How can a small helical protein grip a surface made largely of flexible methionines and other greasy side chains, interspersed with glutamines and charges? Burying hydrocarbon is favorable, but polar groups that lose their water need new partners. That was the problem posed by this mostly helical site on the nucleoid-associated protein COA45_06615 from Pseudomonadota.

Target sequence: MNFQKMMKQAQEMQFKLQEVQEKLKDIEVTAESGGGLVKVRMSCSGKVLHIDIDDSLLASDKETLEDLITAAMNNANDTKEERIKSETKSLMEGLDLPAGMGG

Starting minibinder, 93 residues: HGLSREERREREREIVREKLEQVEELVEDFKRFVERYGRKNPDFAFLYRDFLKSQLRRVPEIIREDHGIELNEEALEVLDRFIEELDEAVRGL

Predicted complex (target, then binder):
């Protein structure tokens, strides 16, 4: 019946969202700045997992290092947000959404 | 011993109560989801909130189609309160 279908779809969405939410810790993104002189690896849960700084940058002034780290971190955050949006969109396409989509 | 007209109306009220209790459980499950995951990923909470609101707004039509029952004002107010609870659950995010 239509009510039980509604309930099942709501429960399925909850399970899928929980599943994706738990997987975000295991989904990693990378980003860089300065043509690769600073590389950042970040989980989609928001944890910075690693920062790699090229040895040549350690001889640079402090402001250059700080600027490139900042840029790499912002790029990593942007990539993370794009990945989460992609995972969310894939989730929504995998659900057969009834009221908003089917009428 | 057949069912009186008043007993049939009471049976219809029980059907509505059962359906609204199931909706209430969805709302409580949503609140638990928001408590556990909402701060880490507010966009999921907002998406889930929007989805549930769209479903709850259709409940009167669905019950009418499934059972031939029109919800009274009291039941409609319960649904409106559930919809408000969904919005309130995400306001702190």
């Amino acid at each position: 019946m239509n009510f039980q279908k509604m309930m099942k779809q709501a429960q399925e969405m909850q399970f899928k969202l929980q599943e994706v939410q738990e997987k975000l810790k295991d989904i990693e993104v990378t980003a860089e700045s300065g043509g690769g002189l600073v590389k950042v690896r970040m989980s989609c849960s928001g944890k910075v997992l690693h920062i790699d700084i090229d040895d040549s940058l350690l001889a640079s002034d402090k402001e250059t290092l700080e600027d490139l780290i900042t840029a790499a971190m912002n790029n990593a955050n942007d990539t993370k947000e794009e990945r989460i949006k992609s995972e969310t969109k894939s989730l929504m396409e995998g659900l057969d959404l009834p009221a908003g989509m089917g009428g | 011993h057949g069912l009186s007209r008043e007993e049939r109306r009471e049976r219809e009220r029980e059907i509505v109560r059962e359906k609204l209790e199931q909706v209430e459980e969805l709302v409580e499950d949503f609140k638990r989801f928001v408590e556990r995951y909402g701060r880490k990923n507010p966009d999921f909470a907002f998406l889930y909130r929007d989805f549930l609101k769209s479903q709850l707004r259709r409940v009167p039509e669905i019950i009418r189609e499934d059972h031939g029952i029109e919800l009274n004002e009291e039941a409609l107010e319960v649904l409106d309160r559930f919809i408000e609870e969904l919005d309130e659950a995400v306001r702190g995010l």

All structures were modelled, and every verdict on binding was a prediction drawn from them, never a measurement. Each variant was made from, and compared with, the best design so far, called the reference. Mutations always refer to the binder.

## Variant 1

With Phe33→Ala/Phe51→Ile, the prediction was looser binding. Phe33, in the first helix, had rested on target Leu17 and Gln18, whereas alanine only grazed Leu17. In the second helix, Ile51 kept target Met13 and Leu97 but lost Gln9, Ala10 and Pro98. Removing both rings probably left too little surface buried.

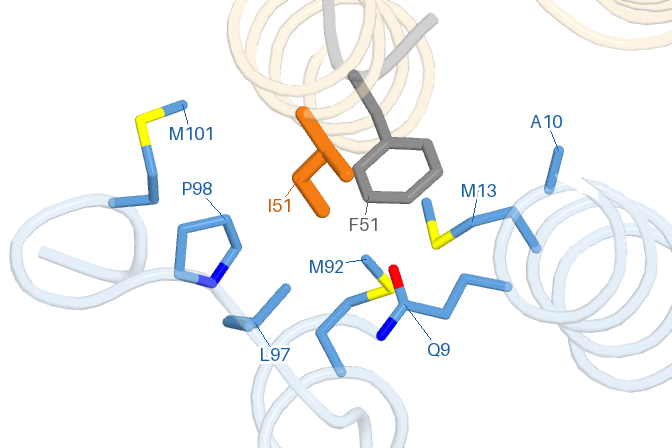
Phe51→Ile near target Ala10, Met13 and Leu97, with the old side chain gray, the new one orange and target residues blue. Here and below, any dashes link polar atoms that lie close in one sampled model; the description keeps to bonds found in a majority of the models.

## Variant 2

The Lys40→Gln/Phe44→Leu/Ser54→Phe variant, modelled with the target, was seemingly a stronger binder. Gln40 hydrogen-bonded to target Gln21, which lysine had hardly reached. Leu44 kept target Leu17, Val20 and Thr88, trading Gln21 and Ile84 for Met92. Phe54 met the target's loop at Pro98, Gly100 and Met101, where serine had no lasting contact. Any of these could have helped, and all three entered the reference.

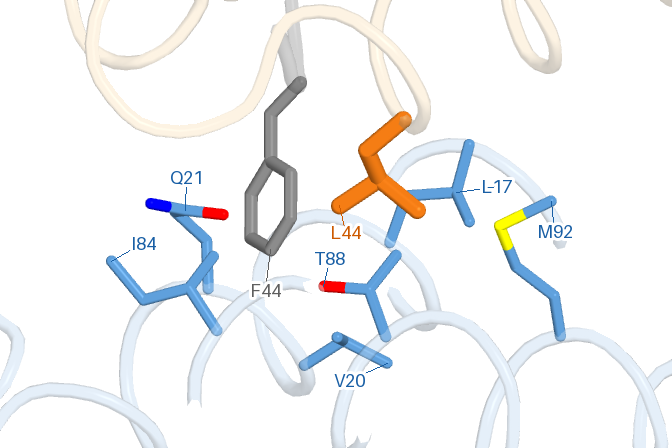
Phe44→Leu among target Leu17, Val20, Thr88 and Met92.

## Variant 3

Phe33→Pro/Leu47→Phe/Leu52→Ala looked neither better nor worse than the reference in predicted binding. Phe47 added target Met13, Leu17 and Leu95 to the leucine's contacts, while Pro33 gave up Leu17 and Gln18, and Ala52 lost a marginal touch. Gains and losses may have cancelled, and the reference stayed.

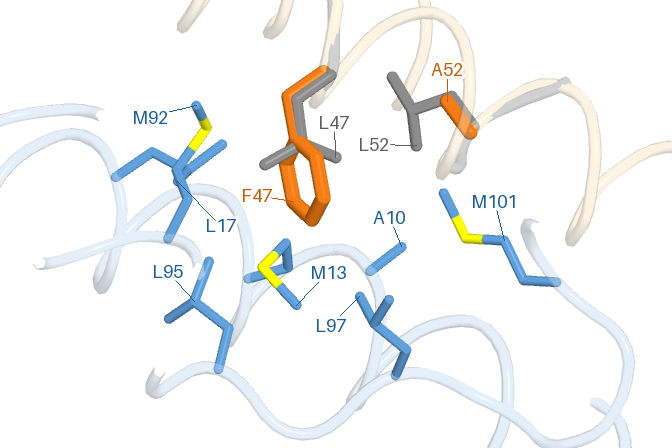
Leu47→Phe/Leu52→Ala near target Ala10, Met13, Met92 and Leu95.

## Variant 4

Introducing Lys19→Ile/Gln22→Ala/Phe54→Tyr left predicted binding steady. The new first-helix side chains still covered target Phe3, and Ala22 kept Met7, though the hydrogen bond to Gln4 went. Tyr54 stayed on target Pro98 and Met101. Similar hydrophobic coverage seemed to suffice.

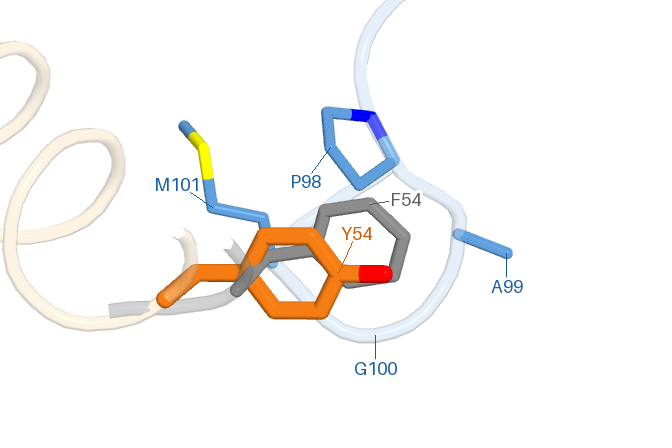
Phe54→Tyr beside target Pro98 and Met101.

## Variant 5

Modelled in complex, Tyr37→Gln/Asn41→Arg/Phe51→Asn was seemingly a weaker binder. Gln37 exchanged a hydrogen bond with target Glu22 for one with Gln21. Arg41, in the loop between the helices, lost target Thr88, and Asn51 retained only Met13. A small polar amide was probably a poor substitute for a ring among methionines.

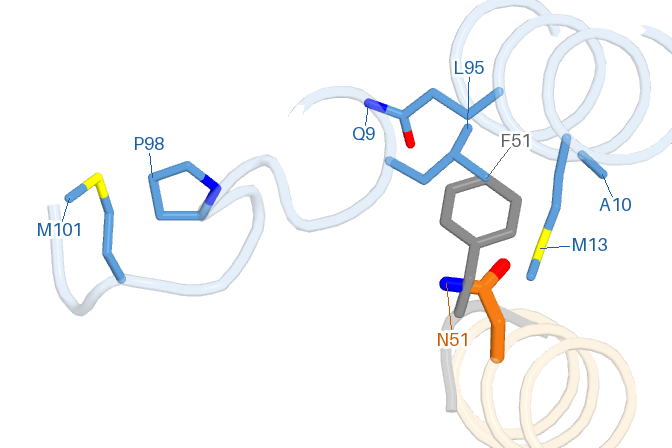
Phe51→Asn near target Ala10, Met13 and Met101.

## Variant 6

Tyr37→Asn/Tyr48→Glu/Phe54→Tyr looked level with the reference in predicted binding. Asn37 lost the bond to target Glu22, and Tyr54 kept the phenylalanine's loop contacts. Glu48, in the second helix, still lay against target Gln14 and Leu17 and gained a hydrogen bond to Gln14, which may have compensated for the missing ring.

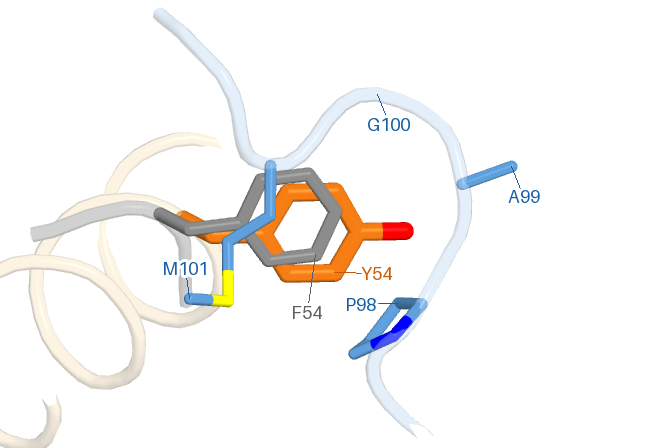
Phe54→Tyr beside target Pro98, Gly100 and Met101.

## Variant 7

With Lys19→Glu/Tyr48→Met/Leu52→Ala, the prediction was much looser binding. No reliable arrangement of the complex emerged, so the new contacts could not be read. Ala52 had been tolerated earlier, which cast suspicion on the acid near target Phe3 or on Met48, a poor hydrogen-bonding partner for target Gln14.

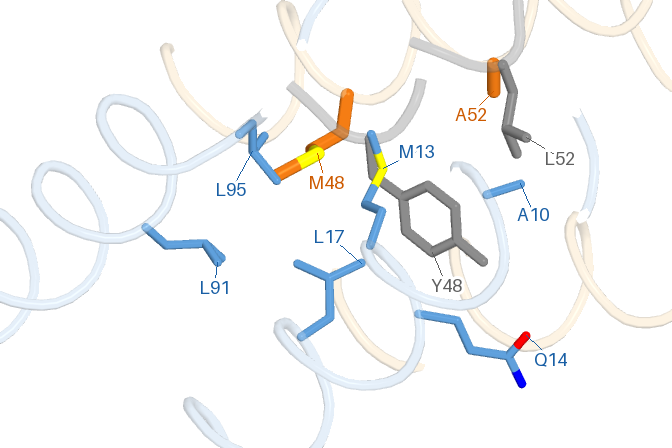
Tyr48→Met/Leu52→Ala with target Ala10, Gln14 and Leu17.

## Variant 8

The modelled Phe33→His/Phe51→Leu/Gln55→Asn variant was seemingly no different as a binder. His33 kept target Leu17, and Asn55 kept Met6 while losing a hydrogen bond to Gln9. Leu51 lay on target Met13, Leu97 and Met101, suggesting that a sizeable aliphatic group could sometimes stand in for the ring.

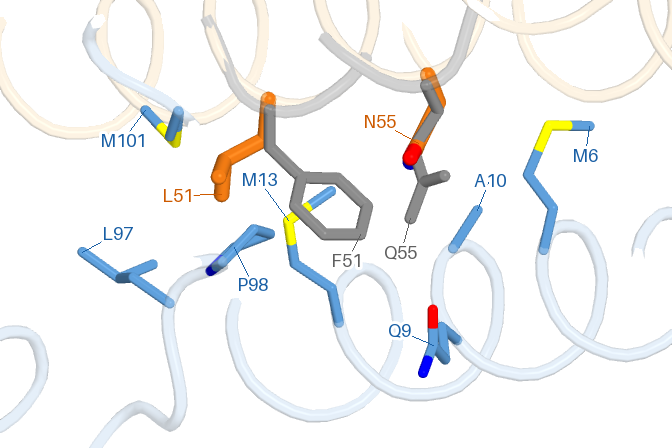
Phe51→Leu/Gln55→Asn near target Met6, Met13 and Leu97.

## Variant 9

Val23→Ile/Asn41→Tyr/Gln55→Leu looked like a better predicted binder than the reference. Ile23 stayed on target Phe3. Tyr41 gave up hydrogen bonds to target Gln21 and Thr88 and lay across Gln21, Leu24 and Ile84. Leu55 dropped the bond to target Gln9 and added Ala10 to Met6. Broader nonpolar contact probably outweighed the lost bonds, and binder Asp43 also gained a salt bridge with target Lys85. All three mutations were carried forward.

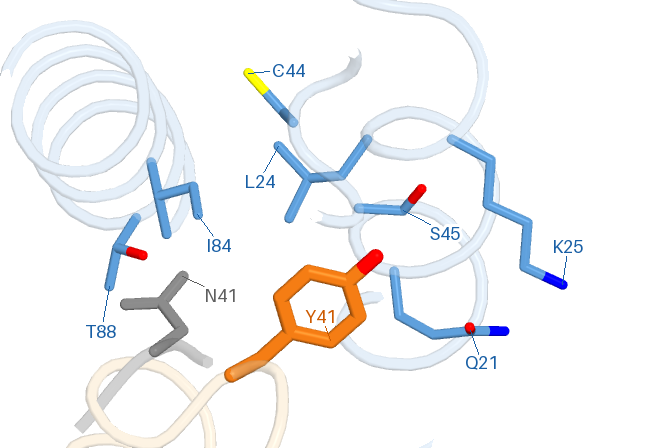
Asn41→Tyr near target Gln21, Leu24 and Ile84.

## Variant 10

Introducing Tyr41→Glu/Phe51→Leu/Leu55→Val greatly loosened predicted binding. Glu41 kept the tyrosine's neighbors, but put a charge beside target Leu24 and Ile84, where shedding water was probably costly. Val55 no longer reached target Ala10. Leu51 lost target Gln9, though this mutation had been tolerated in variant 8.

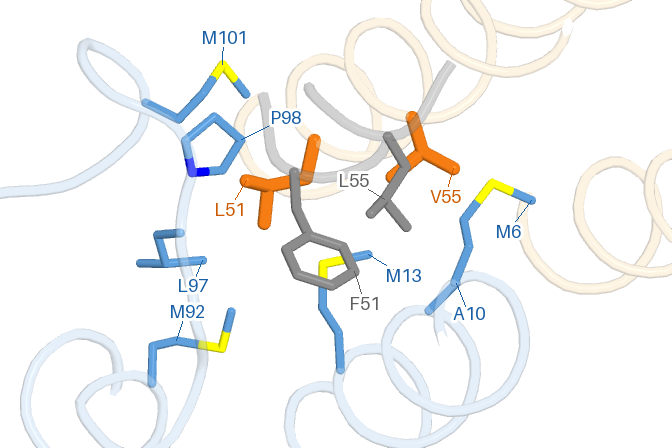
Phe51→Leu/Leu55→Val near target Met6, Ala10 and Met13.

## Variant 11

In the model, Tyr41→Ile/Glu65→Gly/Asp66→Glu was seemingly a far weaker binder. Ile41 kept the tyrosine's partners and added target Ser45. At the far end of the second helix, Gly65 lost a faint touch on target Met1, and Glu66 lost Asn2 but still bonded to the Phe3 backbone. The Asp43 salt bridge to target Lys85 also disappeared, yet these changes hardly explained so large a drop.

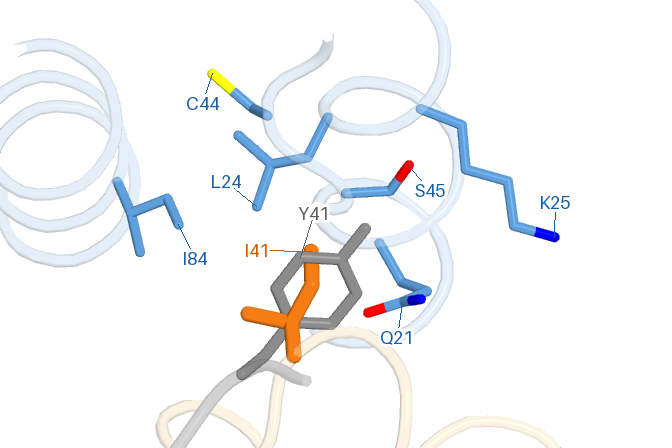
Tyr41→Ile near target Gln21, Leu24, Ser45 and Ile84.

## Variant 12

Ile23→Val/Tyr48→Ile looked far worse than the reference in predicted binding. Both positions kept their target partners, Phe3 and Leu17 respectively, but binder Phe33 lost target Leu17 and binder Leu44 lost Val20. The smaller side chains may have unsettled the surrounding fit, although the contacts gave no clear cause.

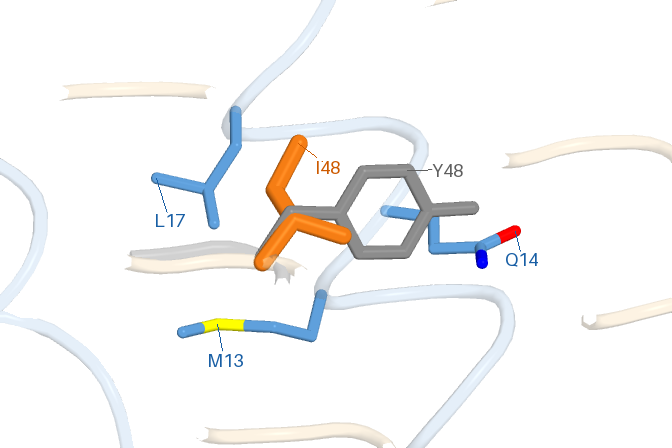
Tyr48→Ile beside target Met13, Gln14 and Leu17.

## Variant 13

With Asp43→Ser/Phe54→Ile, the prediction was tighter binding. At the start of the second helix, Ser43 surrendered the salt bridge to target Lys85, hydrogen-bonded to Glu81 through both side chain and backbone, and touched Ile84. A small hydroxyl could plausibly approach an acid that would repel aspartate. Ile54 only skimmed the target, so the ring there appeared dispensable. Both mutations joined the reference.

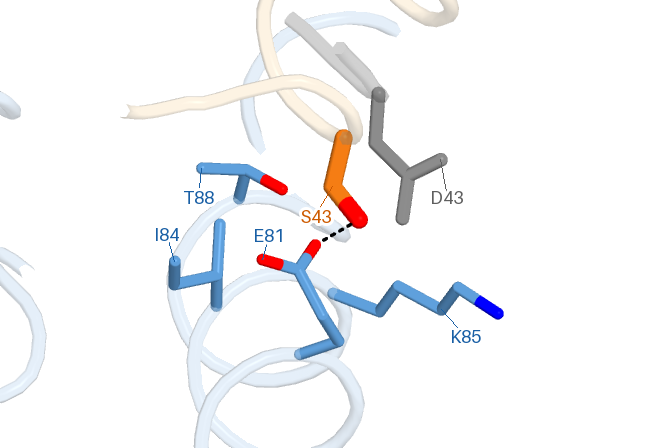
Asp43→Ser among target Glu81, Ile84 and Lys85.

## Variant 14

The modelled Tyr41→Asn/Ser43→Asp/Leu55→Gln variant was seemingly a much weaker binder. These reversions restored the Asn41 hydrogen bonds to target Gln21 and Thr88, but cost Leu24 at position 41, Glu81 at 43 and Ala10 at 55. The recovered bonds apparently could not repay those losses.

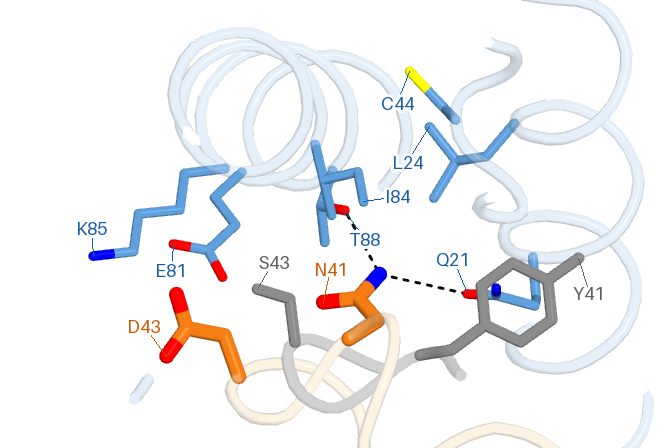
Tyr41→Asn/Ser43→Asp near target Gln21, Leu24, Glu81 and Thr88.

## Variant 15

Leu26→Arg/Leu44→Val/Ile63→Val looked like a far poorer predicted binder than the reference. Leu44 had spanned target Leu17, Val20, Ile84 and Thr88; valine reached only Leu17, probably leaving the pocket underfilled. Arg26, in the first helix, added target Gln11 but brought a charge to nonpolar Met7 and Ala10. Position 63 remained peripheral.

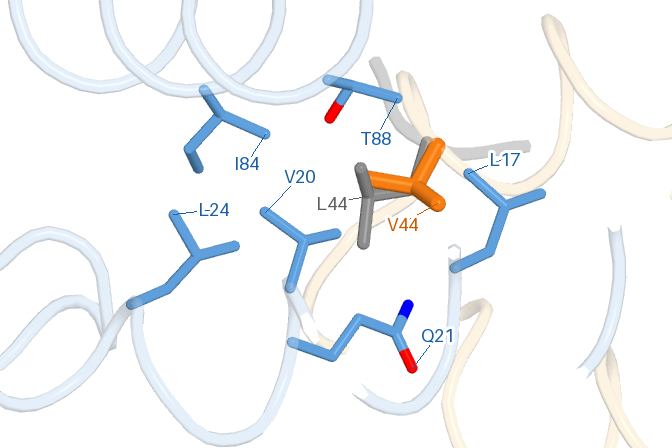
Leu44→Val among target Leu17, Val20, Ile84 and Thr88.

## Variant 16

Introducing Tyr41→Trp/Leu44→Phe/Val59→Ile sharply loosened predicted binding. Trp41 kept the tyrosine's contacts, and Ile59 added target Phe3 to Met6. Phe44 left target Ile84 and Thr88 for Gln21 and Leu24, which Trp41 also touched. The two enlarged side chains may have crowded each other.

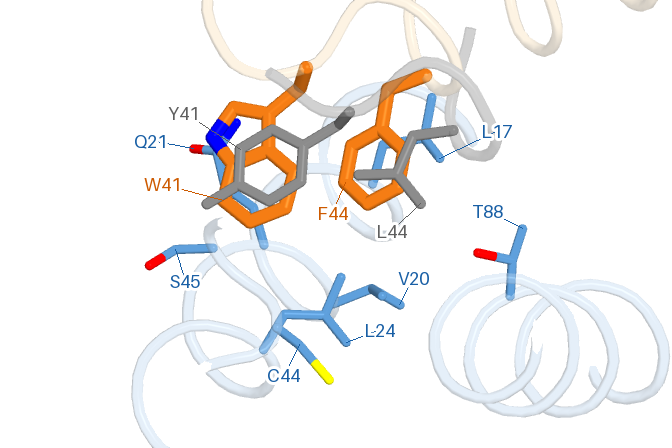
Leu44→Phe/Tyr41→Trp near target Val20, Gln21 and Leu24.

## Variant 17

Modelled with the target, Tyr48→Val/Phe51→Pro/Ile63→Val was seemingly far weaker as a binder. Val48 lost the hydrogen bond to target Gln14, while Val63 stayed marginal. Phe51 had stretched from target Gln9 and Ala10 to Met92, Leu95 and Leu97; proline touched only Met13. Lacking a backbone NH, it may also have distorted the helix.

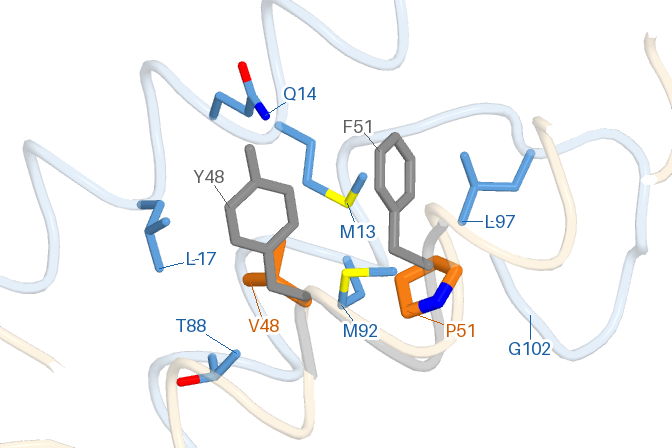
Phe51→Pro/Tyr48→Val near target Met13, Gln14, Met92 and Leu97.

## Variant 18

Gln22→Met/Ile23→Val/Ser43→Asp looked worse than the reference in predicted binding. Met22 and Val23 preserved the contacts around target Phe3. Asp43 regained the salt bridge to target Lys85 but lost Glu81 and Ile84, again suggesting that serine's bonds were worth more, though the smaller Val23 could have contributed.

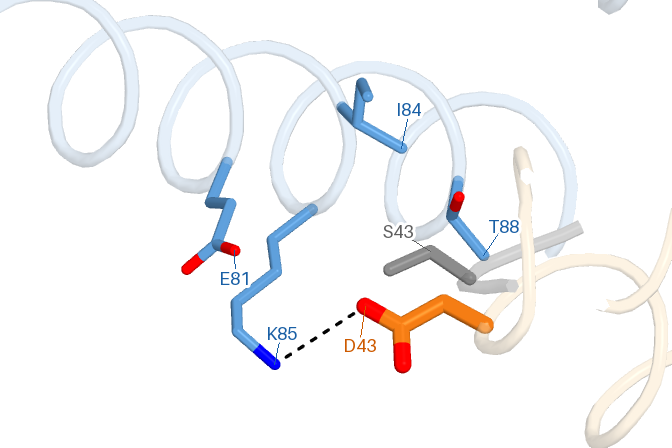
Ser43→Asp among target Glu81, Lys85 and Thr88.

## Variant 19

With Leu26→Tyr/Leu55→Arg/Arg58→Tyr, the prediction was much looser binding. Tyr26 added target Gln11 and a hydrogen bond to the Met7 backbone, and Tyr58 added Met101. Arg55 bonded to target Gln9 and the Asp96 backbone but lost Ala10. The extra contacts did not explain the decline; burying a charge beside target Met6 may have cost more than they returned.

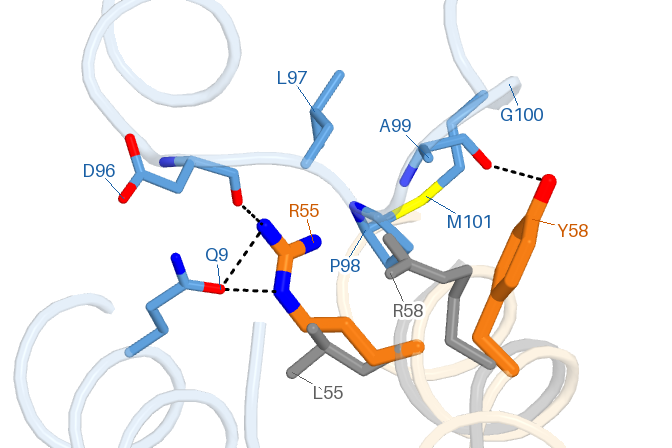
Leu55→Arg/Arg58→Tyr near target Gln9, Asp96, Pro98 and Met101.

## What the target wants

The best design was variant 13, carrying Val23→Ile/Lys40→Gln/Asn41→Tyr/Asp43→Ser/Phe44→Leu/Ser54→Ile/Gln55→Leu. It was predicted to bind far better than the start, with a confidently modelled interface.

Final sequence: HGLSREERREREREIVREKLEQIEELVEDFKRFVERYGRQYPSLAFLYRDFLKILLRRVPEIIREDHGIELNEEALEVLDRFIEELDEAVRGL

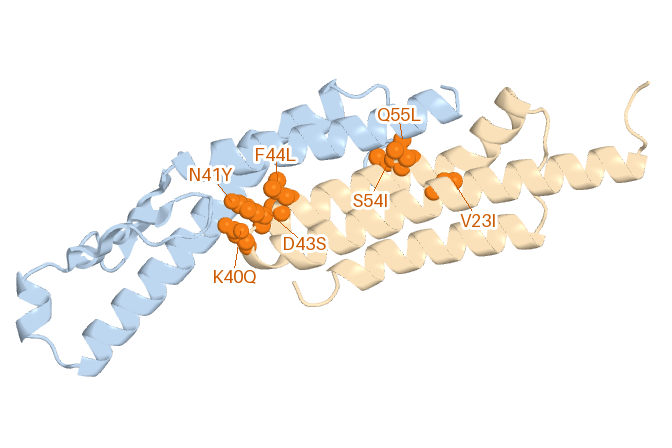
The final complex, with the target pale blue, the binder pale orange and side chains that differ from the start as orange spheres.

Because mutations came in groups, individual preferences remained inferences. The predictions favored a hydrophobic strip along the binder's second helix: Leu44 between target Leu17, Val20 and Ile84, Leu47 on Leu91 and Met92, a large nonpolar residue such as Phe51 over Met13, and Leu55 on Met6 and Ala10. From the first helix, Ile23 and Leu26 covered target Phe3 and Met7.

Nearby, the predictions favored Tyr41 across target Gln21 and Leu24, a small hydrogen-bond donor at 43 facing Glu81, and a residue at 48 able to bond with Gln14, such as tyrosine or glutamate. Binder positions 33 and 54 were more forgiving.

The predictions argued against charges at binder positions 26, 41 and 55, aspartate at 43, valine or an aromatic ring at 44, purely nonpolar replacements at 48, and asparagine or proline at 51. Extra hydrogen bonds tended not to pay when they displaced well-fitted hydrophobic contact.